A minibinder against a bacterial DUF4333 domain-containing protein

A methionine on a helix was the landmark of this site on a bacterial DUF4333 domain-containing protein. Every structure and binding effect described here came from computation, not experiment.

Target sequence: MRFLAAMAVMFVMGSHAAAHEGKATAQGVTEMFATGEAMRLVPKGATVTDTTCKSIDVAADTRYQCTVTYSD

Starting minibinder: SNAASYEVYITASGISKVMEKIGLKLMQVVIKNPKDGFEKLKEAVEKIKKEYPDVDVSAEEKKDSLKIKMKHKGNEMEMLFRKRNQ

Co-folded model of the target and the binder:
């Protein structure tokens, strides 16, 4: 009986057919620039599926930090 | 995945609040429409012309890029959308 070998194959594989989600984050003086920078950090072949931004205070200035979510 | 990967390059002499609002909307268009983003961008530009009569906006499409130029209150902005093939 080879039950251990079958279980090892299944462990190697938790392989999900589901898309892998990734995130990329950038900062900028506006949400628009920060989002554009973040989109350029996405790997080729991956598609951006969402964006979110927040304002942050840095040395008495306001900047925007934007994160894009992508899937491949 | 059949969806395109988009990137955008932005240059501007200045950005009014209205221009930033429009720019964010245009970025959302390709995010929400990954398979036909350029066609949806051209549709969005035509709607912007009607909704914002004080904004001068146009789109020029090439094979793998679409350039949107925008002028408002003496400020000029250009957004270059590109498909990243692979």
């Amino acid at each position: 009986m080879r039950f251990l070998a079958a279980m090892a194959v299944m462990f190697v594989m938790g392989s999900h057919a589901a898309a892998h989600e990734g995130k990329a984050t950038a900062q900028g003086v506006t949400e628009m620039f920060a989002t554009g920078e973040a989109m350029r950090l996405v790997p080729k072949g991956a598609t951006v599926t969402d964006t979110t931004c927040k304002s942050i205070d840095v040395a008495a200035d306001t900047r925007y930090q934007c994160t894009v979510t992508y899937s491949d | 995945s059949n969806a395109a990967s988009y990137e955008v390059y932005i240059t501007a002499s200045g950005i009014s609040k209205v221009m930033e609002k429009i720019g964010l909307k245009l970025m959302q268009v390709v995010i929400k429409n990954p398979k036909d983003g350029f066609e949806k961008l051209k549709e969005a530009v035509e709607k912007i012309k009607k909704e914002y009569p004080d904004v001068d906006v146009s789109a020029e499409e090439k094979k793998d890029s679409l350039k949107i130029k925008m002028k408002h209150k003496g400020n000029e902005m250009e957004m270059l959308f590109r498909k990243r093939n692979q």

That methionine, target Met32, lay against binder Ile10, Ile15, Leu24, Met27 and Met77. Nearby, binder Val8 made a backbone hydrogen bond to target Arg40, and binder Arg84 bonded to the backbone of target Met39 and Val42. All mutations were in the binder, and each trial was compared with its parent, the best design up to then.

Trial 1 was A4S+M27T+M77W, which greatly worsened predicted binding. Binder Met27, on the first helix, and Met77, on the fourth strand, had both touched target Met32. Shrinking one and enlarging the other may have spoiled that fit, but no reliable complex emerged.

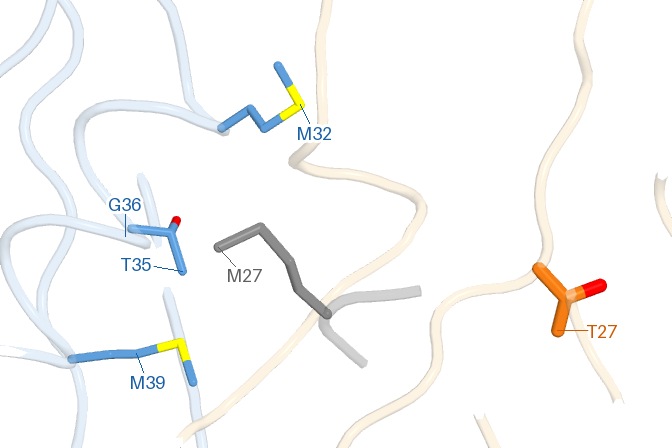
M27T overlaid on the parent's pose near target Met32 and Thr35, with the old side chain gray, the new orange and target residues blue. These views use one predicted model apiece and draw its polar contacts as dashes; the description keeps to bonds found in a majority of the models.

In trial 2, predicted affinity after A3T+Y9W+I31Q stood about level with the parent's, so the parent stayed. Tryptophan lay against target Arg40 as tyrosine had. Binder Gln31 kept target Val48, gave up Thr49 and hydrogen-bonded to Thr51, but binder Gln28 lost its own bond there, perhaps an even trade.

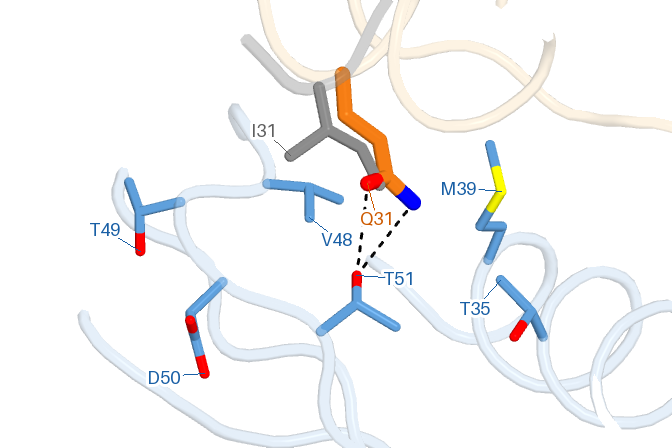
I31Q beside target Val48, Thr49 and Thr51.

The M27V+V30L change in trial 3 seemed to hurt modelled binding. Binder Val27 lost methionine's packing on target Met32 and only grazed Thr35, probably for lack of reach. Binder Ile15 also left Met32, while Leu30 remained peripheral.

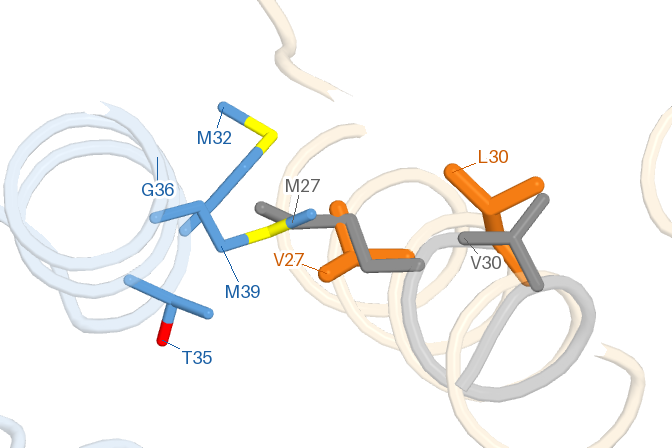
M27V+V30L near target Met32, Thr35 and Met39.

With Y9F+I10W+M77R in trial 4, predicted binding went down sharply, leaving no trustworthy pose. Binder Ile10, on the first strand, had rested on target Met32 and Phe33. Extra bulk there, or a charge replacing binder Met77, plausibly clashed with this nonpolar patch.

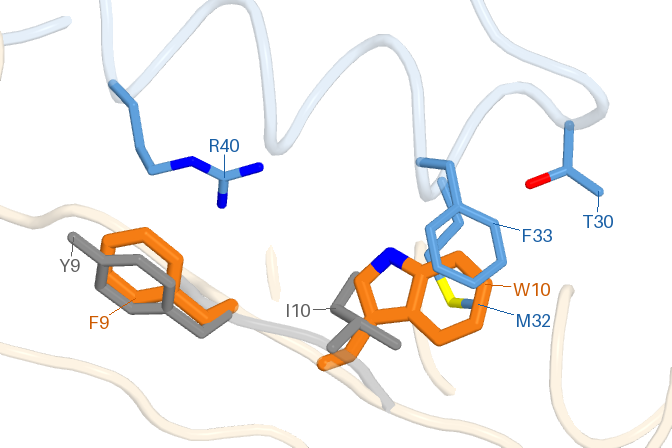
Y9F+I10W overlaid on the parent's pose near target Met32, Phe33 and Arg40.

Under Y9W+G23Y+R84H in trial 5, computed binding was far worse, and the binder could not be placed reliably. Y9W had been tolerated earlier, so I suspect the others: tyrosine could crowd target Met32 where glycine left room, and histidine lacks arginine's reach toward the target backbone.

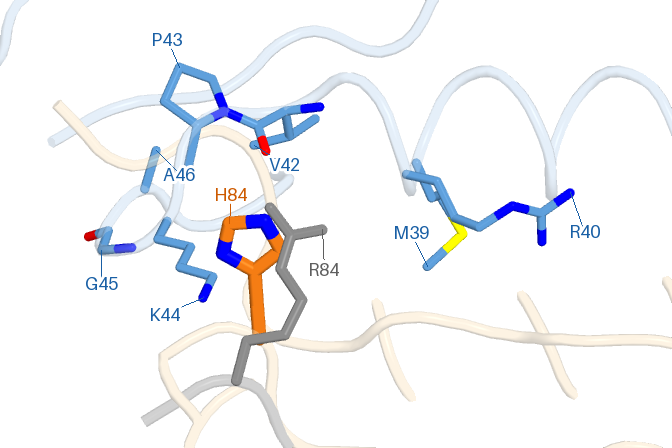
R84H overlaid on the parent's pose near target Met39 and Val42.

Trial 6 brought S5A+E20P+M27S, which weakened predicted binding severely. Binder Ser5 and Glu20 had bonded to the backbone of target Ala46 and Glu31, respectively. Lost bonds, a helix strained by proline or lost methionine packing could each be responsible, with no dependable pose to decide.

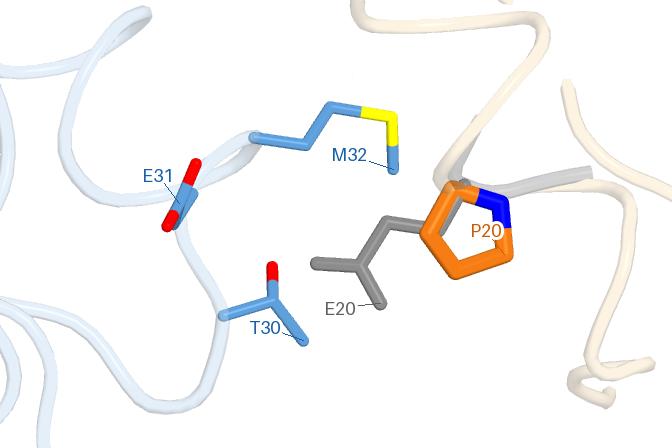
E20P overlaid on the parent's pose near target Thr30 and Glu31.

In trial 7, expected affinity after E7Y+Y9R+M27H fell far below the parent's. The geometry was uncertain, but arginine would face target Arg40 with a like charge, and histidine would bring a polar ring to target Met32.

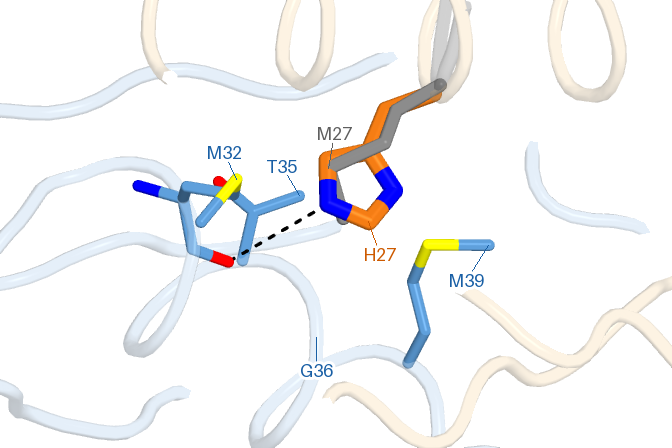
M27H near target Met32 and Thr35.

The S1T+V30M+R84L change in trial 8 appeared very damaging in the prediction, which gave no convincing complex. Binder Ser1 and Val30 had offered little contact, so the likeliest cause was leucine's inability to replace the hydrogen bonds of Arg84.

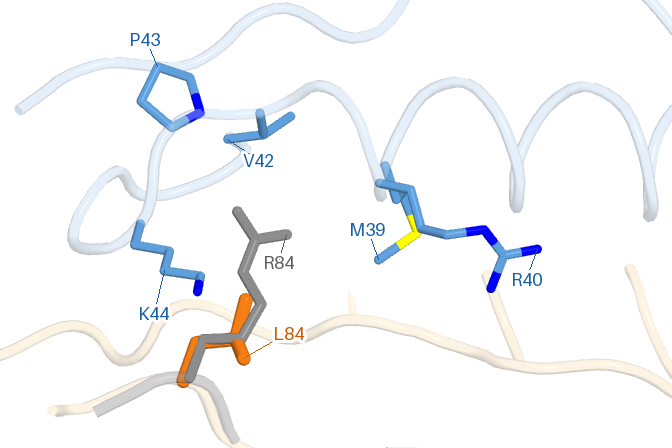
R84L near target Met39 and Val42.

With I15V+L24M+I31Q in trial 9, predicted binding went up, making this the parent. Binder Val15 still touched target Met32 and Phe33, Met24 still touched target Glu31 and Met32, and Gln31 again took over the bond to target Thr51. Binder Glu20 gained a bond to the Met32 backbone, and the first strand gained packing on target Gly36 and Arg40. Since I31Q had also appeared in a neutral trial, the two conservative swaps may have mattered, though neither was isolated.

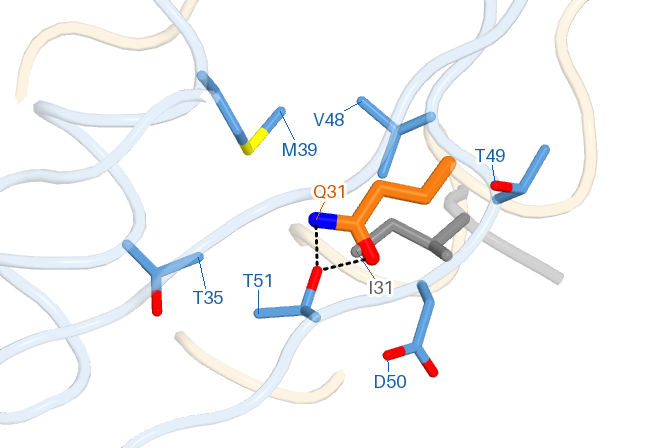
I31Q beside target Val48 and Thr51.

Under Y6W+E7A+G23F in trial 10, modelled binding was much poorer, with no credible pose. Alanine removed most of a side chain lying on target Arg40, and a ring in place of binder Gly23 may again have crowded target Met32.

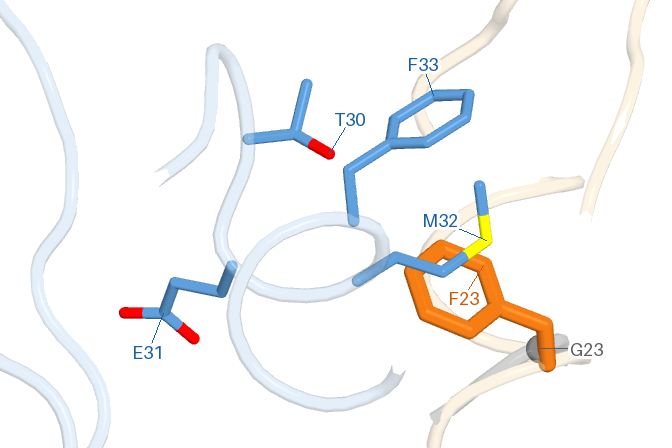
G23F overlaid on the parent's pose near target Met32.

Trial 11 was E7D+N85T, which worsened predicted binding. Aspartate touched target Arg40 as glutamate had, and threonine, near the binder's end, merely brushed target Lys44. The contacts did not explain the loss.

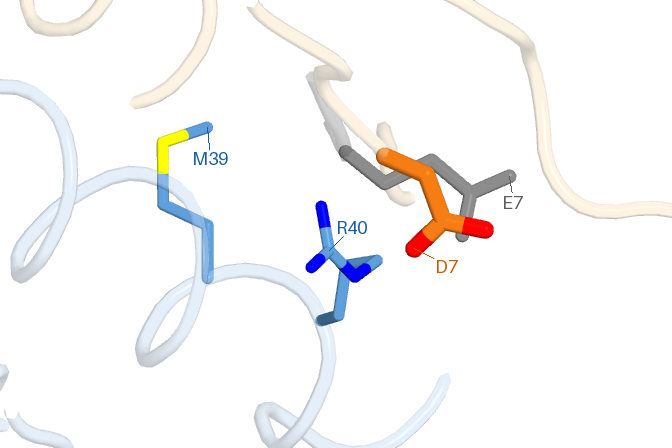
E7D beside target Met39 and Arg40.

In trial 12, computed affinity after E7W+Y9D+E20T stood far below the parent's. Binder Trp7 stayed against target Arg40, and Asp9 formed a salt bridge with it. Threonine, however, lost glutamate's bonds to the backbone of target Glu31 and Met32, and binder Arg84 lost its bond to Arg40. The new charge pair apparently could not compensate.

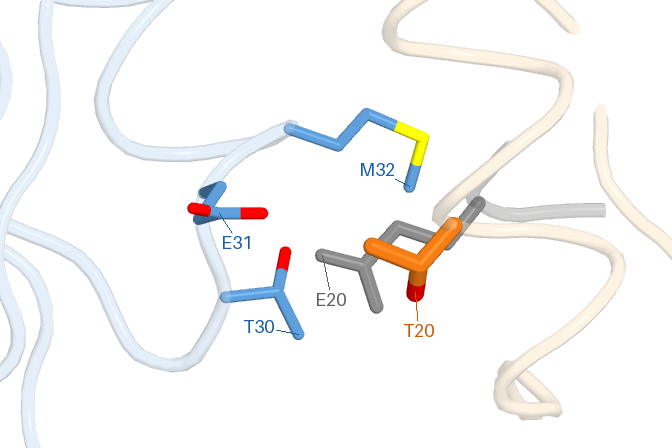
E20T near target Thr30, Glu31 and Met32.

The G23R+M27I+R84E change in trial 13 was predicted to hurt badly, and the pose was unresolved. Arginine could have crowded target Met32, while glutamate at binder position 84 could not donate hydrogen bonds to backbone carbonyls.

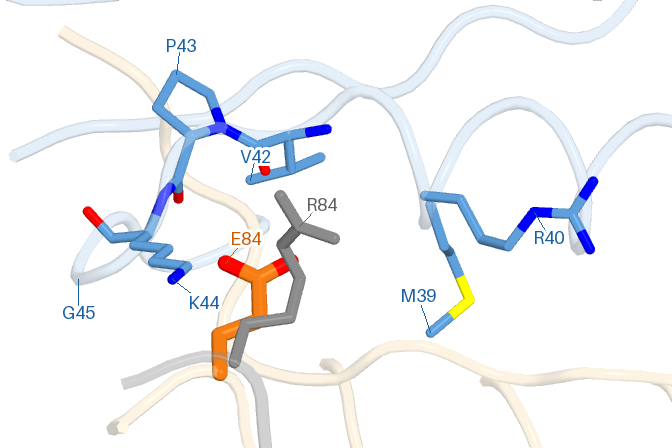
R84E overlaid on the parent's pose near target Arg40, Val42 and Lys44.

With N2P+S13K+M27I in trial 14, modelled binding rose, and all three mutations were carried forward. Binder Ile27 kept target Thr35 and Met39 but lost Met32, while Glu20 gained a hydrogen bond to target Thr30. Binder Pro2 and Lys13 made no lasting contact, so the credit remained unclear. The result did suggest that M27I was not the previous trial's main problem.

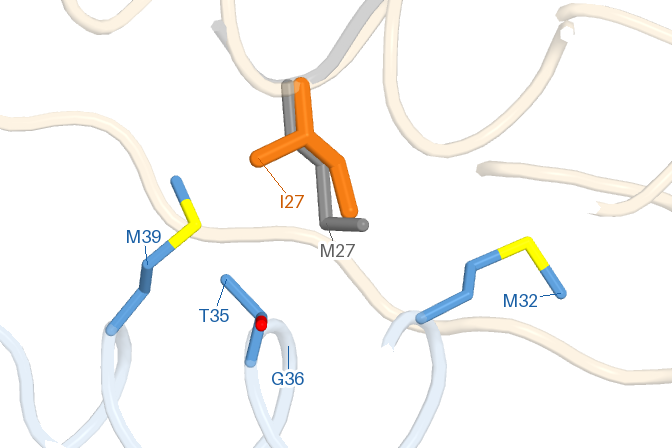
M27I near target Met32, Thr35 and Met39.

Under S5D+E7V+A12M in trial 15, predicted binding was far worse. The new side chains added packing on target Gly45, Arg40 and Phe33, respectively. Yet binder Val8 lost its backbone bond to target Arg40, and Glu20 its bond to target Thr30, which probably outweighed that packing.

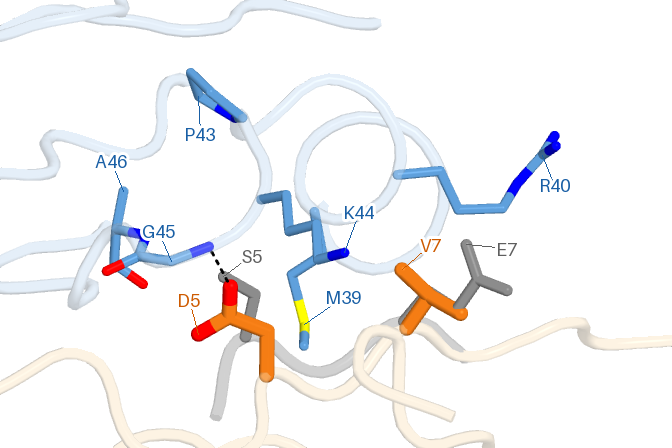
S5D+E7V near target Arg40, Gly45 and Ala46.

Trial 16 brought A4F+V8D+R84L, which sharply reduced expected binding and yielded no reliable complex. Binder Arg84 was gone again, and a charge at position 8 may have disturbed the strand's bond to target Arg40.

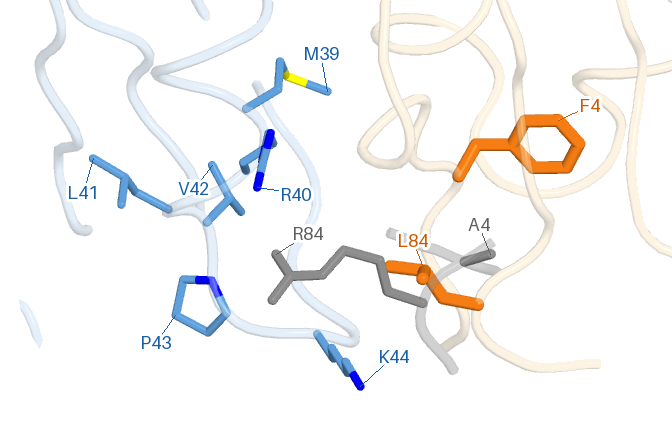
A4F+R84L near target Arg40, Val42 and Lys44.

In trial 17, predicted affinity after S5W+V15Y+R84T lay far beneath the parent's. Binder Trp5 lost serine's bonds to the backbone of target Gly45 and Ala46, Thr84 held no stable contact, and Tyr15 settled on target Thr30. The binder shifted, plausibly because both holds on the target's loop had gone.

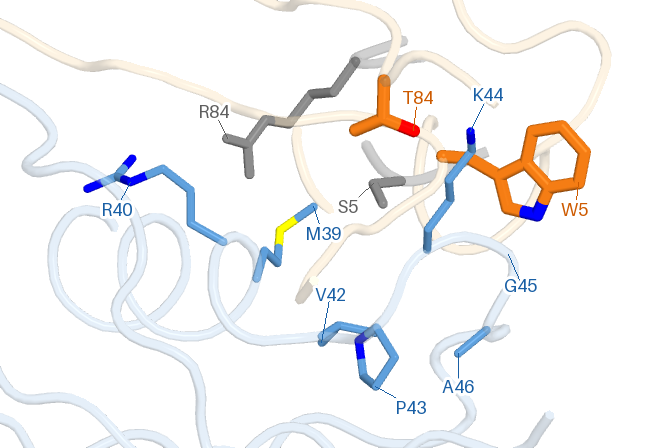
S5W+R84T near target Val42, Gly45 and Ala46.

The Y6F+E7R+I27L change in trial 18 seemed to hurt computed binding greatly. Leucine regained target Met32, and binder positions 6 and 7 stayed marginal, but Val8 lost its backbone bond to target Arg40. Repulsion between the new arginine and Arg40 might have displaced the strand.

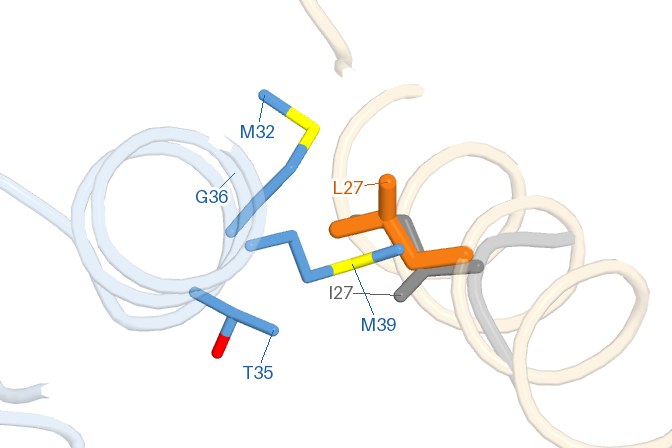
I27L near target Met32, Thr35 and Met39.

With E20D+M77V in trial 19, predicted binding improved, and both mutations were kept. Binder Asp20 retained glutamate's bonds to target Thr30 and the Glu31 and Met32 backbone, despite approaching Glu31's negative charge. Binder Val77 still touched Met32, while Ala12, Val15 and Met24 gained packing on target Phe33, Thr30 and Thr35, respectively. The two shorter side chains may have let the surfaces settle closer.

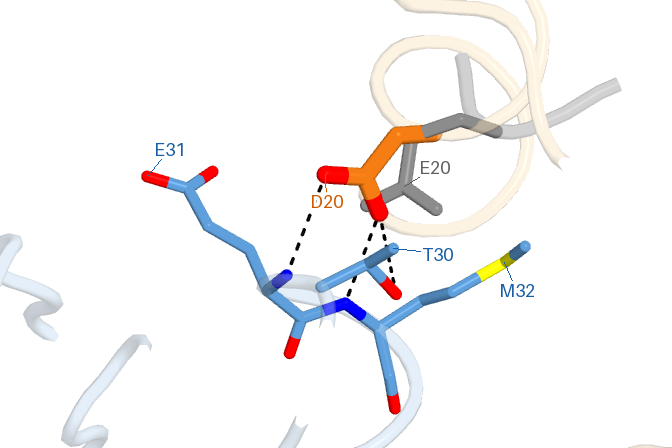
E20D beside target Thr30, Glu31 and Met32.

That design, carrying N2P+S13K+I15V+E20D+L24M+M27I+I31Q+M77V, was the best overall, with predicted binding far better than at the start.

Final sequence: SPAASYEVYITAKGVSKVMDKIGMKLIQVVQKNPKDGFEKLKEAVEKIKKEYPDVDVSAEEKKDSLKIKMKHKGNEVEMLFRKRNQ

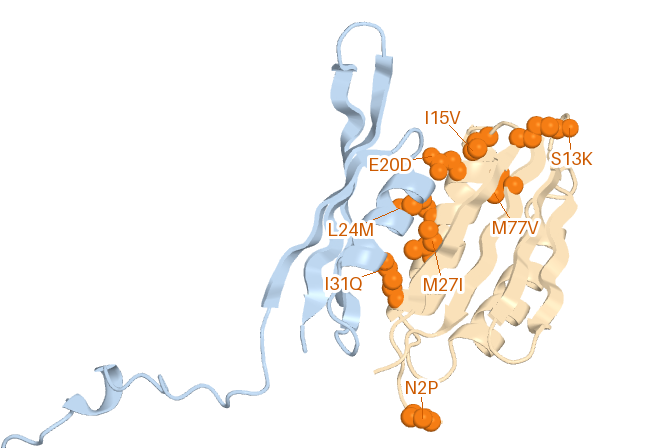
The final complex, with the target pale blue, the binder pale orange and side chains differing from the start as orange spheres.

Because mutations always came in groups, preferences at single positions remain inferences. The predictions favored modest nonpolar side chains around target Met32, Phe33, Thr35 and Met39, supplied by binder Ile10, Ala12, Val15, Met24, Ile27 and Val77. They also favored polar anchors: a carboxylate at binder position 20 for the backbone of target Glu31 and Met32, Arg84 and Ser5 for the target backbone from Met39 to Ala46, and the Val8 backbone bond to target Arg40. An aromatic at binder position 9 suited Arg40, while binder Gln31 and Lys17 bonded to target Thr51 and Tyr64. The predictions disfavored variants that replaced Arg84, put bulk at binder positions 10, 23 or 77, made position 27 small or polar, or gained packing or a salt bridge at the expense of backbone hydrogen bonds.